Nanobody variants against a Puccinia phosphatidylethanolamine-binding protein

The starting design is a nanobody (VHH) that rests all three CDR loops on a patch of helix, strand and loop in a phosphatidylethanolamine-binding protein from Puccinia. All structures and binding outcomes here are computed predictions, not assay measurements.

Target sequence: MQIFRPAMVLAVCLLNPASAKSSHRRRDVCDVQNNDAALDACGMKKAFGGSTVYPELLANFSPKGALYVRYDNVVVGGAQQLAPNRVSAKPSLSMHFIQGPQSMSSKKFAALGIDYQPDGKLTKLFWLQPEMQVDRNTGAMTSTAAPIIPYKPPTPPQGTGTHEYVVLVFEEAGAGLSAFLAQNPHLKALLSGSFNLEDMLAHTQLRNSLVAGSFFKSTHQ

Starting design: AVQLQASGGGFVQPGGSLRLSCAASGFTVSDKGMGWFRQAPGKEREFVSAIVAGAGITYYADSVKGRFTISRDNSKNTVYLQMNSLRAEDTATYYCAAAYTLSLRRGEYVDYWGQGTQVTVSS

Numbering is sequential along each chain, with no antibody scheme. In CDR1, Asp31 pairs with the backbone of target Val75 and forms a salt bridge with target Arg86. In CDR2, Ile57 and Tyr59 lie along a target helix. CDR3 sets Leu102 against target Tyr68 and Val75, while its Ser103, Arg105 and Arg106 meet the helix's acidic patch, Asp36 and Asp40. Each variant is compared with the baseline, the best design so far.

The first variant changes binder arginine 105 to methionine. The arginine forms salt bridges with target Asp36 and Asp40 and leans on Leu39. The replacement is predicted to make the nanobody bind worse. Methionine keeps the Leu39 contact but cannot form either bridge, which probably explains the loss, and binder Arg106 also loses its bridge to Asp36.

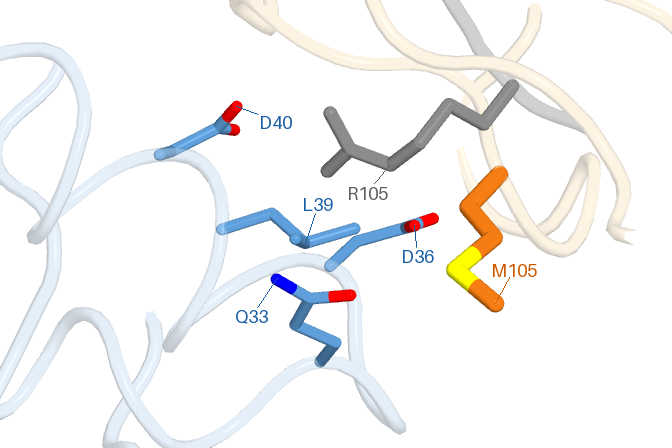
Arginine 105 to methionine beside target Gln33, Asp36, Leu39 and Asp40, with the old side chain gray, the new one orange and target residues blue. The close-ups each come from a single predicted structure, whose polar contacts are dashed; the discussion ignores those that don't recur across predictions.

Binder arginine 105 to lysine puts a different positive group at the same two aspartates. The predicted effect is strongly unfavorable for binding. The variant cannot be placed reliably on the target, so there are no contacts to interpret.

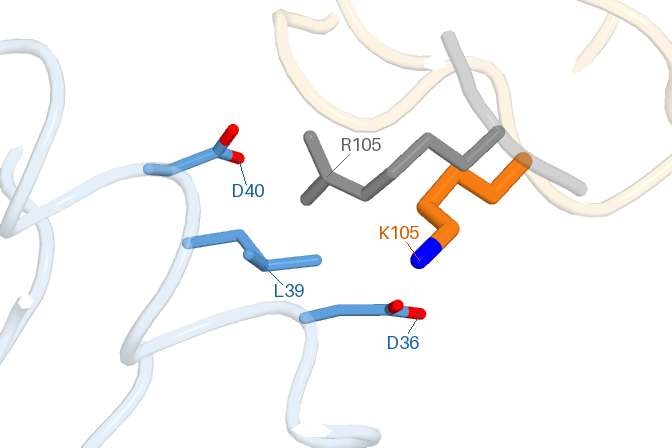
Arginine 105 to lysine, with target Asp36, Leu39 and Asp40.

In CDR2, glycine 54 to tyrosine adds a ring where the binder only grazes target Gly78 and Gln80. This greatly hurts predicted binding. No dependable pose emerges. The loop may lack room for the ring, or may need a backbone shape that glycine allows.

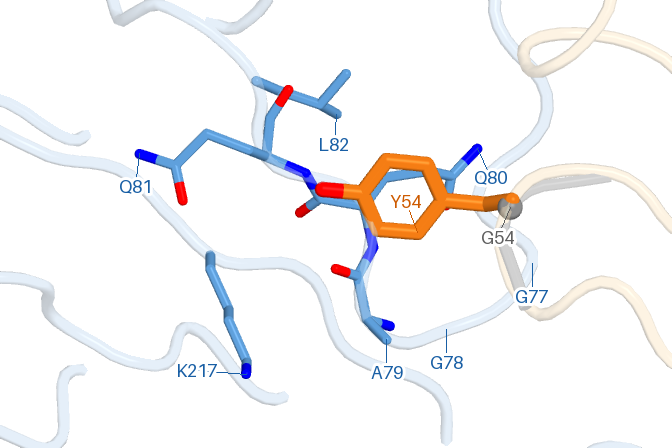
Glycine 54 to tyrosine, laid onto the earlier design's pose, near target Gly77, Gly78, Ala79 and Gln80.

In CDR1, serine 30 to aspartate replaces a residue in faint contact with target Gln80. The nanobody is predicted to bind better. Asp30 hydrogen-bonds to Gln80 through its backbone, and the backbone of binder Tyr100 gains a bond to target Arg70. The benefit may therefore come from how the loops settle more than from the carboxylate itself. Asp30 joins the baseline.

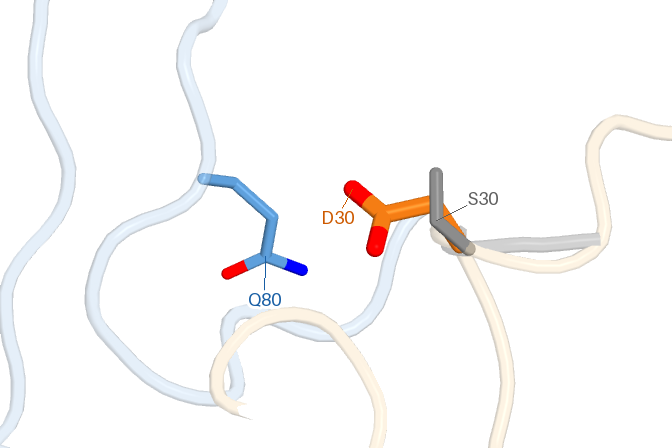
Serine 30 to aspartate, with target Gln80.

Tyrosine 109 to phenylalanine, in CDR3, removes the hydroxyl from a residue that hydrogen-bonds to target Asp36. The computed effect on binding is about neutral, and the baseline stands. Phenylalanine only brushes Asp36, suggesting that the bond contributes little.

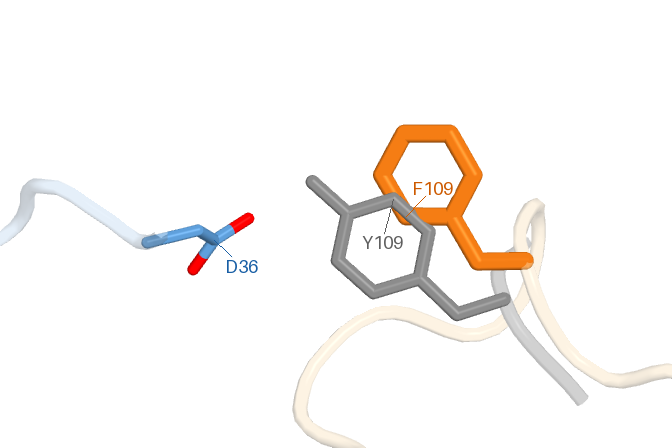
Tyrosine 109 to phenylalanine, with target Asp36.

Aspartate 31 to lysine reverses the charge of the CDR1 residue that rests on target Val74, pairs with Val75 and bridges to Arg86. Modelled binding suffers badly. The complex has no trustworthy pose, but trading a salt bridge for repulsion from Arg86 is a plausible cause.

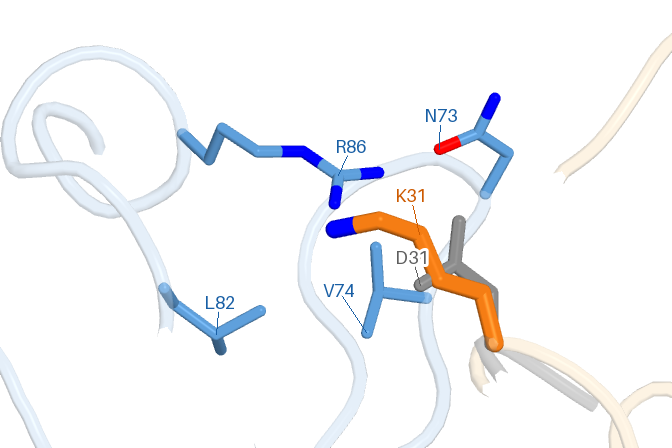
Aspartate 31 to lysine, laid onto the earlier design's pose, with target Asn73, Val74, Leu82 and Arg86.

Serine 103 to phenylalanine replaces a small CDR3 residue that hydrogen-bonds to target Asp40. This is predicted to make the nanobody bind far worse. The ring presses against Asp40 without bonding to it, and binder Tyr59 and Tyr100 lose their bonds to target Leu39 and Arg70, respectively. Nonpolar bulk probably suits the carboxylate poorly and shifts the surrounding interface.

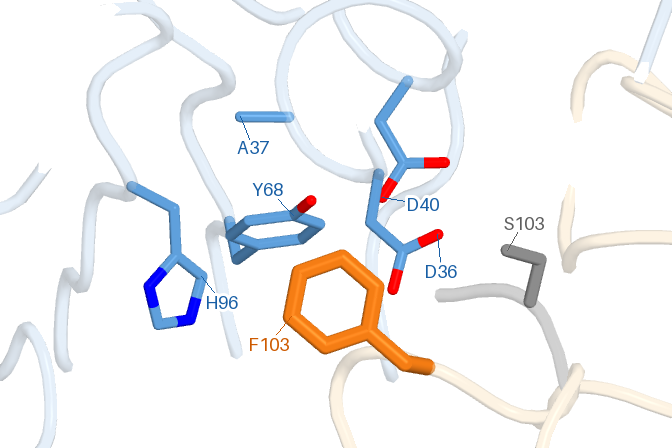
Serine 103 to phenylalanine, with the old binder laid onto the new pose, near target Asp36, Ala37, Asp40, Tyr68 and His96.

Tyrosine 100 to tryptophan enlarges a CDR3 residue that lies against target Asn73 and bonds through its backbone to Arg70. The predicted effect is highly unfavorable. Tryptophan lies instead against target Tyr68, Arg70 and His96, and binder Lys32 loses its bond to the Asn73 backbone. Although other CDR3 residues gain contacts, the larger ring seems to draw the binder away from its fit at Asn73.

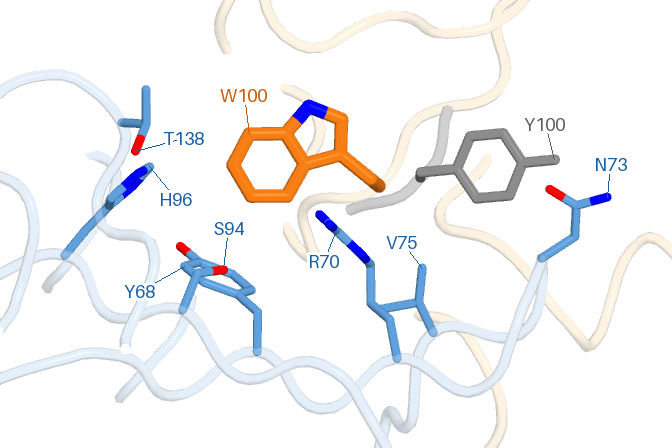
Tyrosine 100 to tryptophan, near target Tyr68, Arg70, Asn73 and His96.

Binder arginine 105 to lysine returns, now on the baseline carrying Asp30, where the arginine still bridges target Asp36 and Asp40. It hurts computed binding severely. Lysine reaches target Leu39 but makes neither salt bridge nor the arginine's bond to the Asp36 backbone. Since methionine also falls short, the site likely needs arginine's broad guanidinium group, which can engage both acids at once.

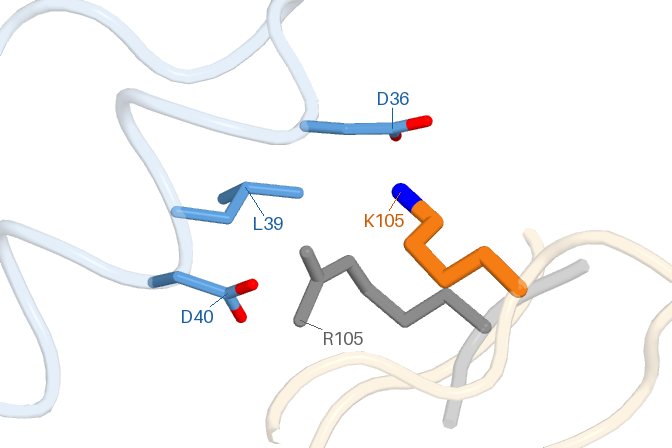
Arginine 105 to lysine, shown against target Asp36, Leu39 and Asp40.

Threonine 101 to serine removes a methyl group from a CDR3 residue that lightly touches target Asp40, Tyr68, Arg70 and Val75. The nanobody is expected to bind worse. Serine no longer reaches Tyr68 or Arg70, binder Tyr100 loses its bond to Arg70, and binder Ile57 comes off target Lys46. Threonine's branched side chain may help hold the loop in shape.

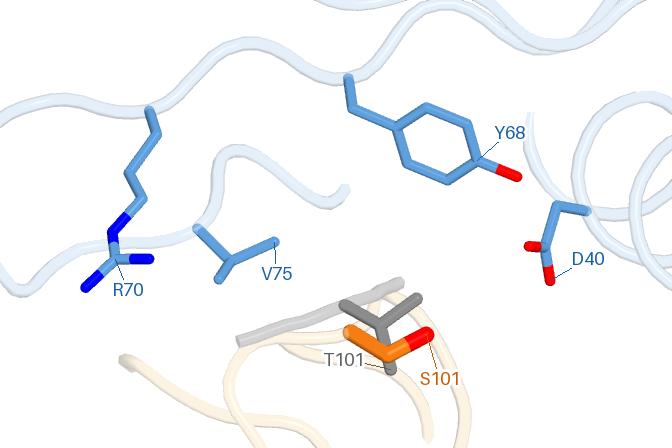
Threonine 101 to serine, with target Asp40, Tyr68, Arg70 and Val75.

Binder tyrosine 109 to lysine exchanges the hydrogen-bond partner of target Asp36 for a flexible, positive side chain. The predicted effect is favorable for binding. Lysine makes no lasting contact with the target, so contacts do not explain the gain. Longer-range attraction to the acidic patch is possible, and would fit the neutral result for uncharged phenylalanine. Lys109 joins Asp30 in the baseline.

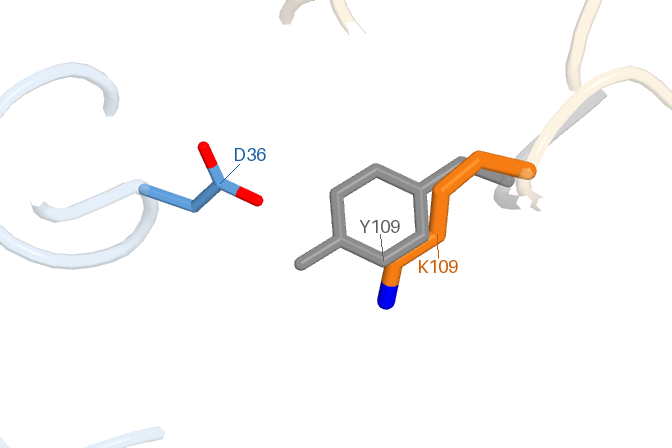
Tyrosine 109 to lysine, with target Asp36.

Leucine 102 to threonine shortens the CDR3 side chain nestled against target Asp40, Tyr68 and Val75. Predicted binding is hurt badly. Threonine only skims these residues, and binder Asp30, Ala55 and Tyr100 each lose a backbone hydrogen bond to the target. Leucine appears to be a hydrophobic anchor that helps seat all three loops.

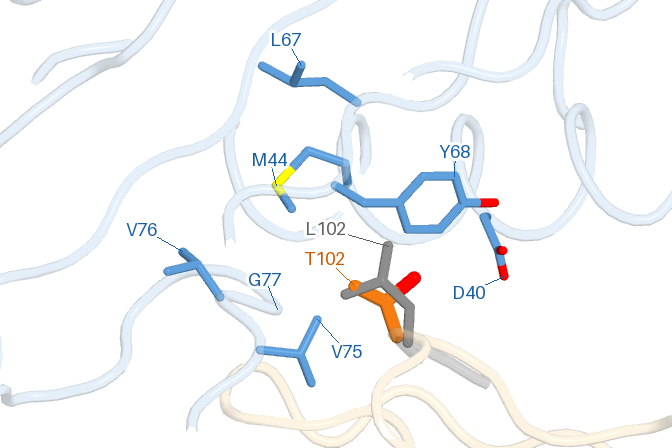
Leucine 102 to threonine, near target Asp40, Met44, Tyr68 and Val75.

Binder glycine 54 to phenylalanine places a nonpolar ring where glycine just reaches target Gly77, Gly78 and Gln80. The replacement is predicted to make binding far worse. As with tyrosine, no reliable pose results, which points to ring bulk or the loss of glycine's flexibility more than to tyrosine's hydroxyl.

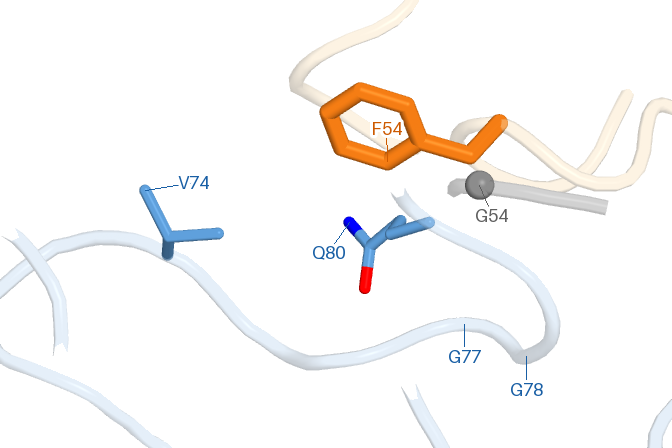
Glycine 54 to phenylalanine, with target Val74, Gly77, Gly78 and Gln80.

Valine 52 to phenylalanine enlarges a CDR2 residue that has only a glancing contact with target Gly77. The modelled effect on binding is favorable. The ring fits against target Asp40, Gly43, Met44 and Gly77, probably filling a space between helix and loop that valine leaves open, though binder Tyr100 loses its packing against target Val75. Phe52 joins the baseline.

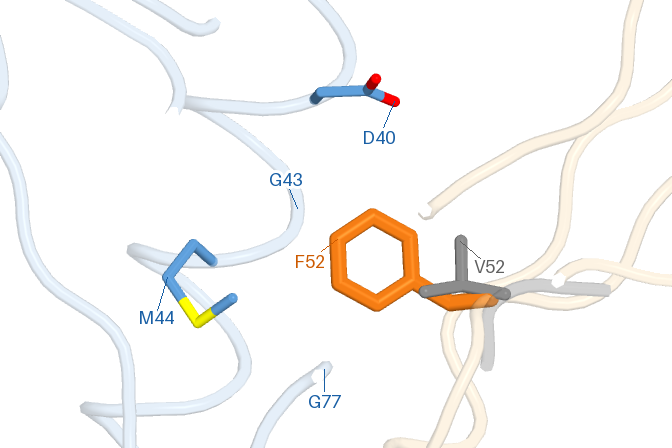
Valine 52 to phenylalanine, with target Asp40, Gly43, Met44 and Gly77.

Binder tyrosine 100 to asparagine shrinks a residue that both rests on and hydrogen-bonds to target Asn73, with a backbone bond to Arg70. This neither clearly helps nor hurts predicted binding, and tyrosine stays. Asparagine keeps only the backbone bond. Taken with tryptophan, this suggests that the ring is dispensable but a larger one is disruptive.

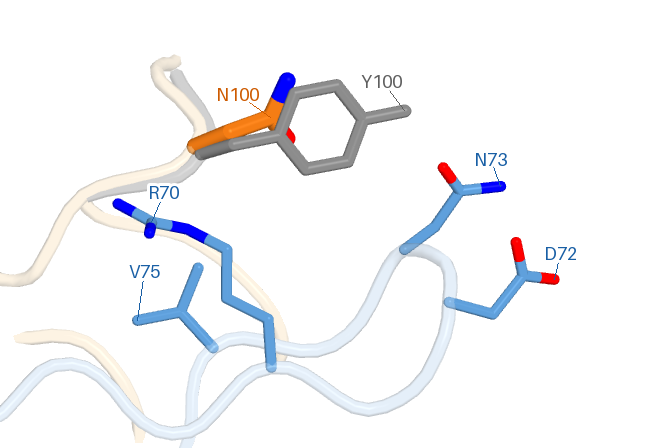
Tyrosine 100 to asparagine, with target Arg70, Asp72, Asn73 and Val75.

The best design overall carries serine 30 to aspartate, valine 52 to phenylalanine and tyrosine 109 to lysine. It is predicted to bind far better than the starting design, and its interface is modelled with confidence.

Final design: AVQLQASGGGFVQPGGSLRLSCAASGFTVDDKGMGWFRQAPGKEREFVSAIFAGAGITYYADSVKGRFTISRDNSKNTVYLQMNSLRAEDTATYYCAAAYTLSLRRGEKVDYWGQGTQVTVSS

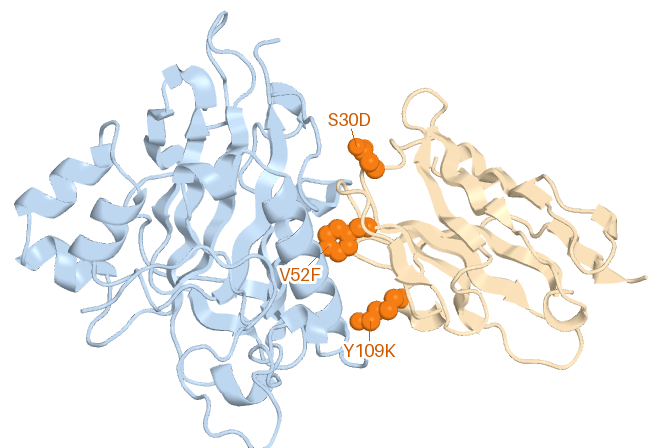
The whole final complex, with the target pale blue, the binder pale orange and the side chains that differ from the start as orange spheres.

Against this target, the predictions favor a hydrophobic center flanked by well-matched polar groups. On the binder, Leu102 and Phe52 supply that center, between the target's helix and the stretch from Val75 to Gly77. Target Asp36 and Asp40 are best met by arginine at binder position 105 and a small hydrogen-bonding residue at 103, with lysine preferred at 109. In CDR1, the predictions favor aspartate at 30, and at 31 opposite target Arg86. Glycine at binder position 54 and threonine at 101 are worth keeping despite their light contacts, while 100 accepts tyrosine or asparagine. The predictions disfavor aromatic rings at 54 or 103, tryptophan at 100, a short polar residue at 102, a positive charge at 31, and lysine or methionine in place of Arg105.